The starting design is a nanobody (VHH) of 117 residues, modelled against a TIR domain-containing protein from Bacteroidaceae. All structures here are computed, and every verdict on binding is a prediction drawn from the modelled interface, not a measurement.

Target: MNIFVSYTTKDSEVTLHRLNEISIKLRQIGYVYIDIIHNNSQDKQKRVFEELDNSDVIILIISNNVYNSKWVIKEIERAYKQFTPIVPFTINEIINSKTETLYIKIHSLSEKYKQINHVLSIE

Starting nanobody: QVQLVESGGGLVQPGGSLRLSCAASRSILYPITMGWYRQAPGKERESVASHLLGVITKYADSVKGRFTISRDNAKNTVYLQMNSLKPEDTAVYYCTTLSWTSDGPSWGQGTQVTVSS

Residues are numbered sequentially along each chain, not by an antibody scheme. In the nanobody's CDR1, Tyr30 rests on the target's Ile62, Ile32 on Lys112 and Ile116, and Thr33 on Leu120. CDR2 covers a largely helical patch of the target: Leu52 meets Tyr80, Val55 meets Ile73 and Ile76, and Ile56 meets Glu77 and Tyr80. The nanobody's Leu53 lies against the target's Ile86 and makes a backbone hydrogen bond to Tyr67, while its Lys58 hydrogen-bonds to Tyr80. From CDR3, Leu98 contacts the target's Ile116, Trp100 spreads over Val87, Pro88, Leu109 and Tyr113, and Ser102 makes a backbone hydrogen bond to Lys112.

Each round makes replacements in the baseline, the best design so far, and is judged against it.

The first round, T33S+L52I+S99D, leaves predicted binding about the same. The smaller Ser33 loses most of its contact with the target's Leu120, which Ile52 picks up while keeping Tyr80. Asp99, in CDR3, makes a backbone hydrogen bond to the target's Lys112. Gains and losses may cancel, and the starting design remains the baseline.

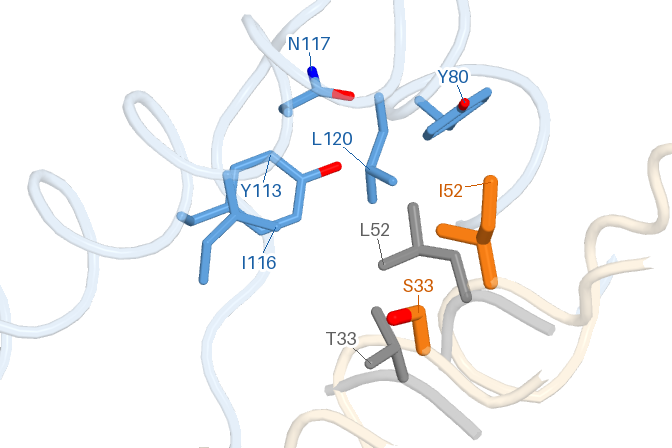
L52I and T33S near the target's Tyr80, Tyr113 and Leu120, with old side chains in gray, new ones in orange and target residues in blue. The close-ups each come from a single predicted structure, whose polar contacts are dashed; some don't hold up in repeat predictions, and the text doesn't count them.

Y30W+L53A underperforms in silico. The variant cannot be placed reliably on the target, so its contacts are unknown. Alanine removes most of the side chain that lay against the target's Ile86, and tryptophan needs more room beside Ile62. Either could be responsible.

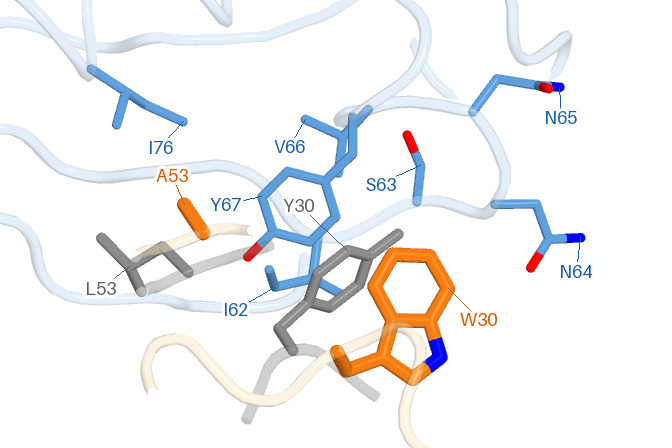
Y30W and L53A with the target's Ile62, Tyr67 and Ile76.

S99D alone has no clear predicted effect. A negative charge could complement the target's Lys112, but here aspartate only grazes that lysine, as serine did.

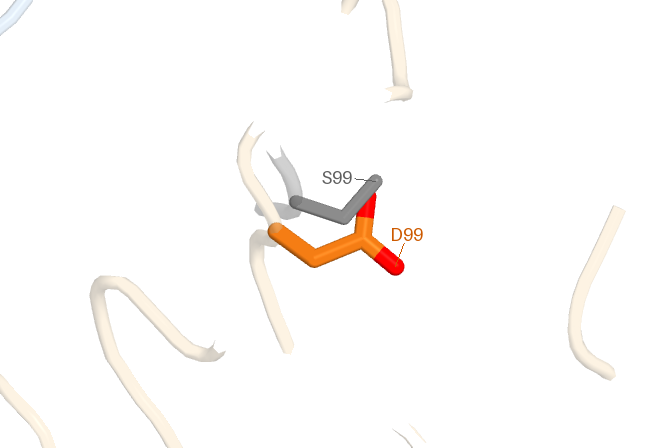
S99D, with no target residue close enough to be drawn.

With G54R, the calculation is again indifferent. Gly54 in CDR2 had no steady contact, and arginine reaches the target's Tyr67. An added contact need not bring a gain, perhaps because ordering a long, flexible side chain has its own cost.

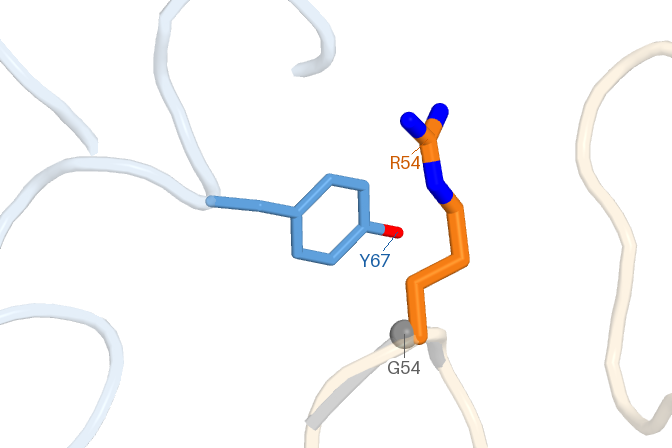
G54R beside the target's Tyr67.

L52F performs about as well as the baseline in silico. The ring keeps the target's Tyr80 and extends to Tyr113 and Leu120, and the nanobody's Lys58 gains a hydrogen bond to the Leu120 backbone. There seems to be room for a larger hydrophobic residue, but no reward for it.

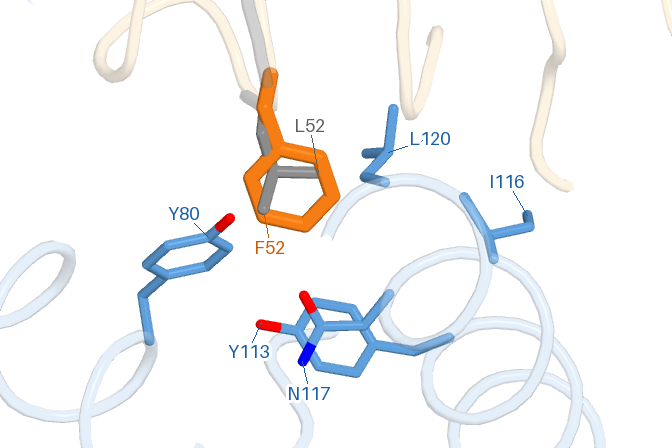
L52F among the target's Tyr80, Tyr113 and Leu120.

S50A+L53N+G54D is expected to be a weaker binder, and its position on the target is uncertain. Of these CDR2 residues, only Leu53 had steady contacts, and polar asparagine is a poor chemical match for the target's Ile86. Losing the backbone freedom of Gly54 could also matter, although arginine was tolerated there.

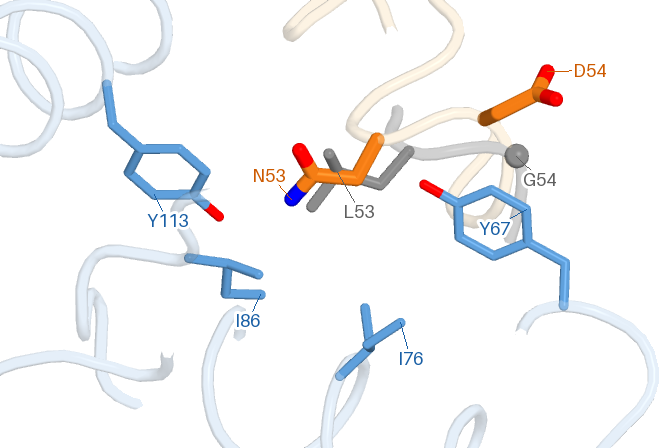
L53N and G54D near the target's Tyr67, Ile76 and Ile86.

The calculation disfavors L29Q+L53M, which also yields no dependable model of the complex. Leu29 in CDR1 lay just within reach of the target's Ile62 and Asn64, and glutamine makes it polar. Methionine keeps position 53 hydrophobic but changes its shape. This round cannot separate the two effects.

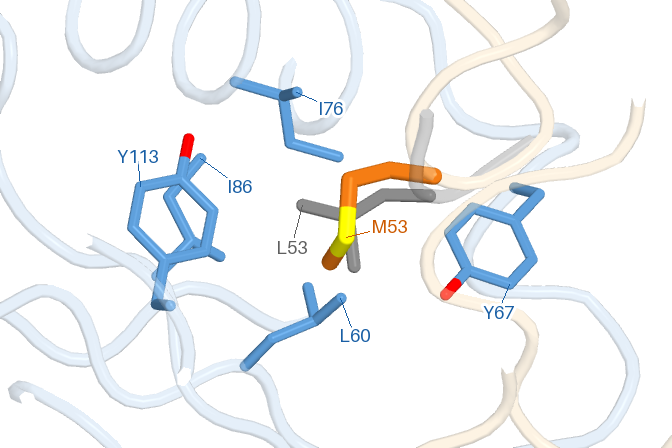
L53M with the target's Leu60, Tyr67 and Ile86.

Y30H+L52I+S102E comes out level with the baseline in predicted binding. His30 keeps the target's Ile62 and adds packing and a hydrogen bond with Tyr67, while Ile52 stays on Tyr80. Glu102 retains the hydrogen bond to the target's Lys112, a backbone interaction that does not require serine.

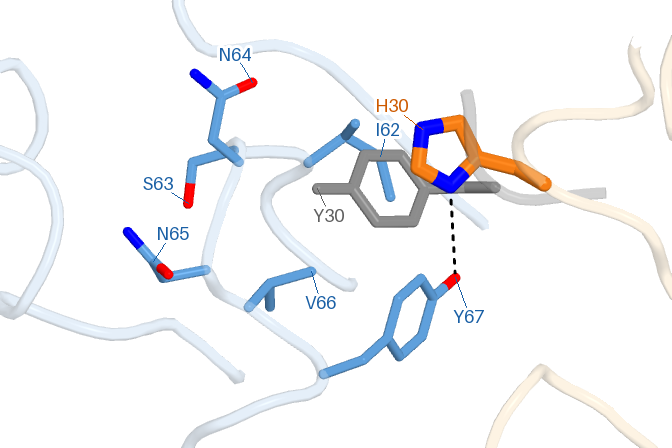
Y30H beside the target's Ile62 and Tyr67.

For Y30E+I56T+Y59N, the predicted effect is negative, and no trustworthy binding position emerges. Glutamate replaces the ring that rested on the target's Ile62, and threonine offers Tyr80 less nonpolar surface than isoleucine did. Tyr59 had no steady target contact but may help support CDR2. Any of these could contribute.

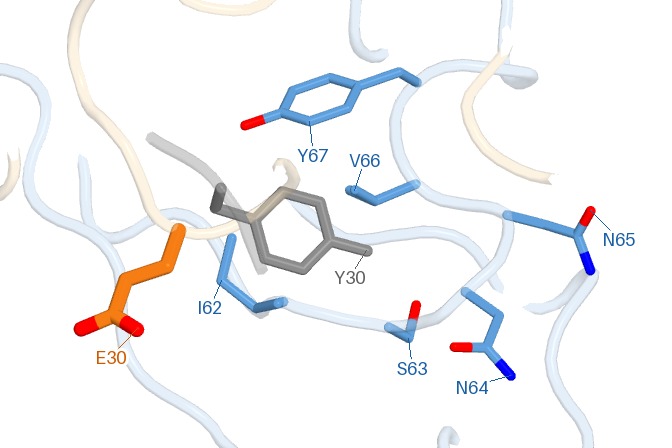
Y30E near the target's Ile62, Asn64 and Tyr67.

V55Y is expected to be a much weaker binder. Val55 fitted against the target's helical Ile73 and Ile76, whereas the tyrosine variant finds no convincing placement. As this is the only replacement, the loss belongs to it, probably because a large ring with a polar tip does not fit where a small branched residue sat.

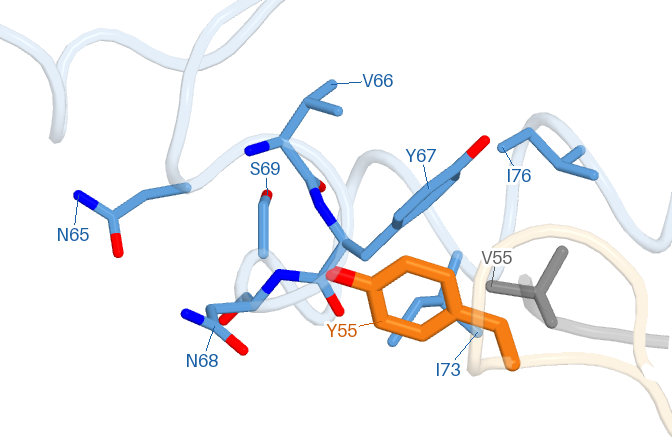
V55Y, laid onto the earlier design's pose, with the target's Tyr67, Ile73 and Ile76.

Y30D+P31I+S102E outperforms the baseline in silico. The contacts at these positions do not explain why: Asp30 gives up the target's Ile62, Ile31 makes no steady contact, and Glu102 keeps the backbone hydrogen bond to Lys112. Removing proline may let CDR1 settle differently, and the added negative charge may suit the lysine, but no single replacement can be credited. All three enter the baseline, in which the nanobody's Leu29 now lies against the target's Ile62 and Tyr67.

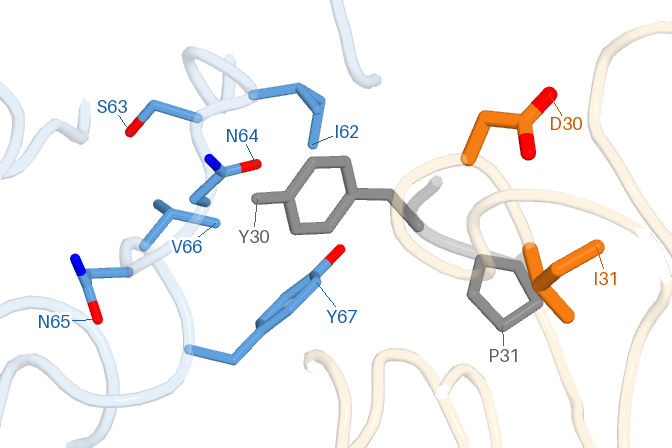
Y30D and P31I near the target's Ile62, Asn64 and Tyr67.

Predicted binding is weaker with L29T+L52F+L53I. The shorter Thr29 loses the target's Ile62 and only brushes Tyr67. Ile53 keeps Ile86 but exchanges Tyr67 for Tyr113, and the nanobody's Val55 shifts from Glu77 toward Tyr67. Phe52 has the same partners as the leucine it replaces and was neutral earlier, so positions 29 and 53 are the likelier causes.

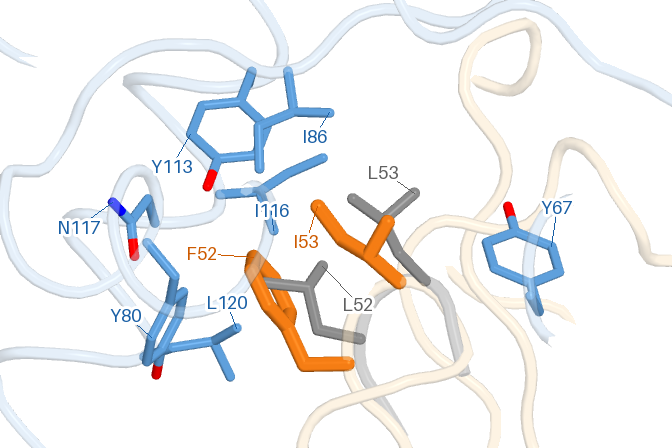
L52F and L53I with the target's Tyr67, Tyr80, Ile86 and Tyr113.

D103S makes little difference to the prediction. Neither aspartate nor serine has a steady target contact at this CDR3 position, and the baseline stands.

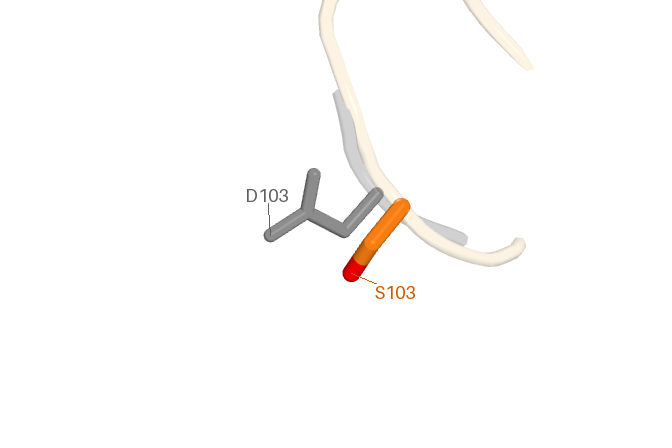
D103S, which has no target residue near enough to show.

S99D, tried on the current baseline, is favored by the calculation and is carried forward. Its own contacts do not account for this, since Ser99 had a backbone hydrogen bond to the target's Lys112 and aspartate makes only glancing contact. Elsewhere, Leu29 gains a backbone hydrogen bond to the target's Tyr67, Ile32 reaches Tyr113, and Asp30 settles on Pro88 as Trp100 leaves it. The benefit may come from this rearrangement or from longer-range attraction to the lysine. A replacement that was neutral in one background can thus help in another.

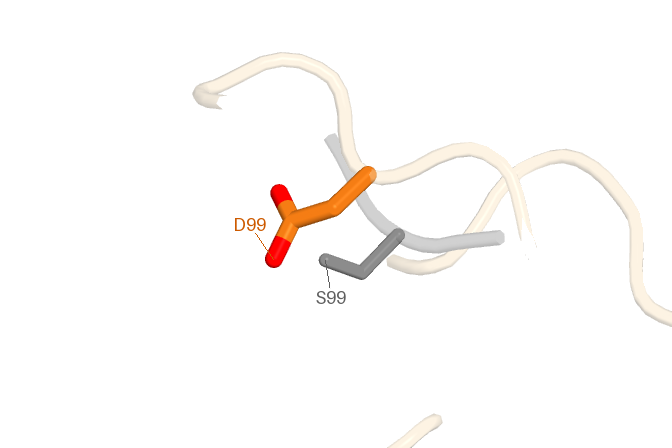
S99D on the updated baseline, with no target residue within drawing range.

T33S+L52I+D103S is neither favored nor disfavored. Ser33 loosens its contact with the target's Ile116, and Ile52 keeps Tyr80 while trading Tyr113 for Ile116. The nanobody's Tyr37, Ser47 and Lys58 gain contacts near the target's C-terminus, but Ile32 loses the target's Tyr113 and Leu53 loses Leu60. The interface appears to shift without improving.

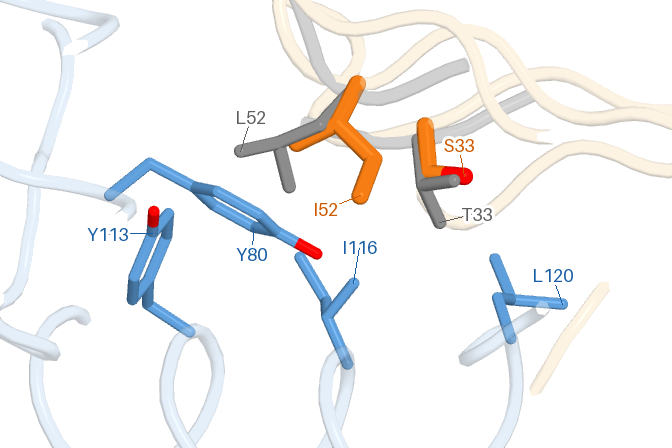
L52I and T33S, modelled together with D103S, near the target's Tyr80, Tyr113 and Ile116.

For T33S+L52I, the predicted effect is positive, and the pair joins the baseline. The partners are unchanged, with Ser33 on the target's Ile116 and Ile52 on Tyr80 and Tyr113, so a subtler improvement in fit is only a guess. The previous round differed only by D103S, which suggests that Asp103 has some value in this background.

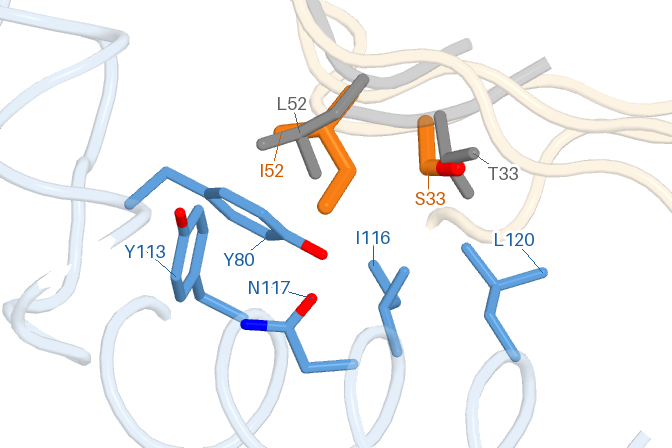
L52I and T33S with the target's Tyr80, Tyr113, Ile116 and Leu120.

I56F underperforms in silico by a wide margin. Phenylalanine still meets the target's Glu77 and Tyr80, while the nanobody's Leu53 gains Ile76 and its Ile32 loses Ile116. These modest changes hardly explain so large a drop. The rigid ring may sit poorly on the helix and displace the neighboring loops.

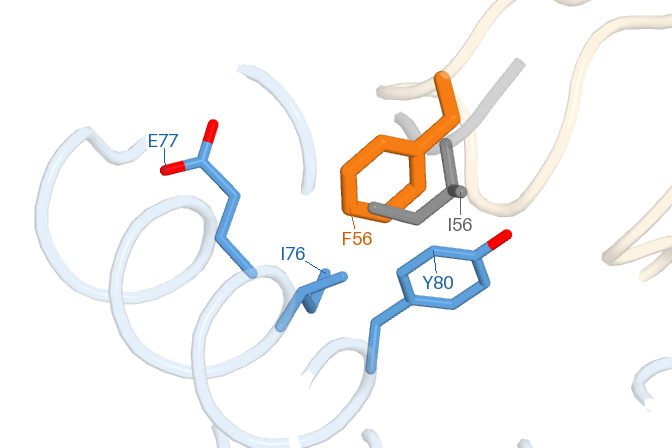
I56F against the target's Ile76, Glu77 and Tyr80.

Predicted binding is far weaker with L29Q. Leucine lay against the target's Ile62 and Tyr67 and made a backbone hydrogen bond to the tyrosine. Glutamine loses that bond and only skims Asn64 and Tyr67, and a new hydrogen bond from the nanobody's Tyr37 to the target's Val119 backbone does not compensate. Together with the earlier variants at position 29, this points to a need for a hydrophobic side chain of sufficient length.

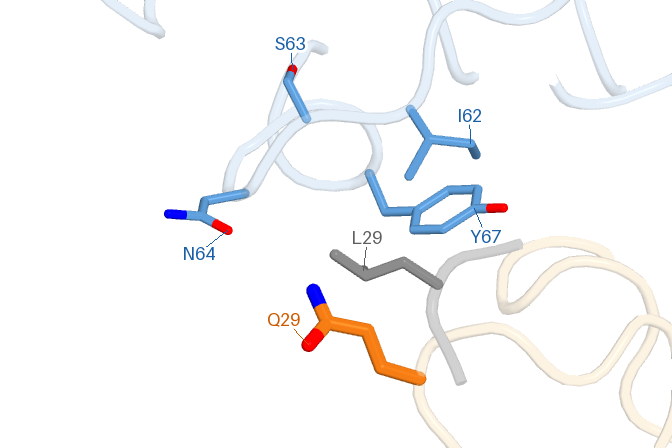
L29Q near the target's Ile62, Asn64 and Tyr67.

D30G+L98E+D99S is disfavored by the calculation. Gly30 loses most of the contact with the target's Pro88, and Glu98 puts a charge against hydrophobic Ile116. Returning to Ser99 removes the salt bridge that Asp99 forms with the target's Lys112 in this baseline. Each is a plausible cost, and the baseline is kept.

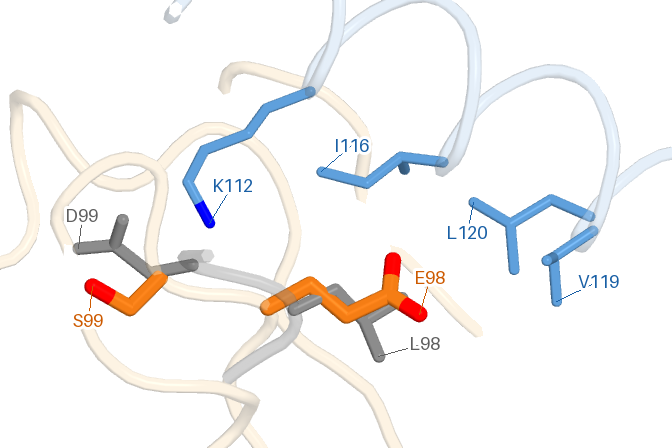
L98E and D99S with the target's Lys112, Ile116 and Leu120.

The best design overall carries Y30D+P31I+T33S+L52I+S99D+S102E. It is expected to be a much stronger binder than the start, though its modelled interface is only moderately confident.

Final nanobody: QVQLVESGGGLVQPGGSLRLSCAASRSILDIISMGWYRQAPGKERESVASHILGVITKYADSVKGRFTISRDNAKNTVYLQMNSLKPEDTAVYYCTTLDWTEDGPSWGQGTQVTVSS

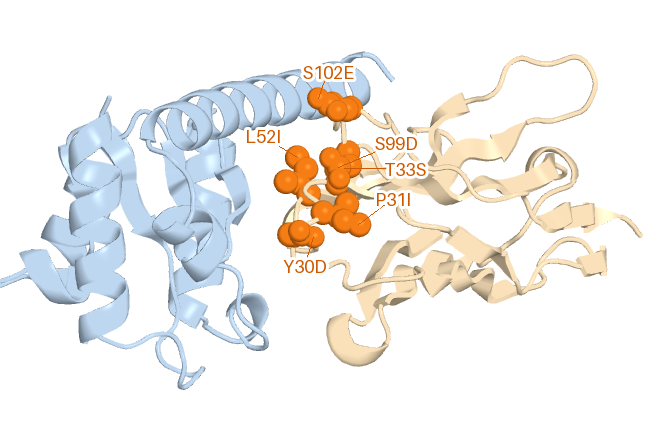
The final complex, with the target in pale blue, the nanobody in pale orange and side chains that differ from the start as orange spheres.

For this target, the predictions favor aliphatic side chains of well-matched size across CDR1 and CDR2. The clearest cases are the nanobody's Leu29 on the target's Ile62 and Tyr67, Val55 on Ile73 and Ile76, and Ile56 on Glu77 and Tyr80. Leu53, against the target's Leu60, Tyr67 and Ile86, also looks worth keeping: every variant that changed it did worse, though each carried other replacements. Position 52 is more forgiving, accepting leucine, isoleucine or phenylalanine beside the target's Tyr80, to which Lys58 adds a hydrogen bond.

Along the target's other helical face, the preferred design surrounds Ile116 with Ile32, Ser33, Leu98 and Trp100, and offers Lys112 an acidic partner in Asp99. Asp30, Ile31 and Glu102 are supported only as a group, as are Ser33 and Ile52. The predictions argue against polar residues at position 29, aromatic rings at 55 and 56 and, less certainly, a charge at 98. They also give little reason to add contacts for their own sake, since the extra reach at positions 52 and 54 brings no computed gain.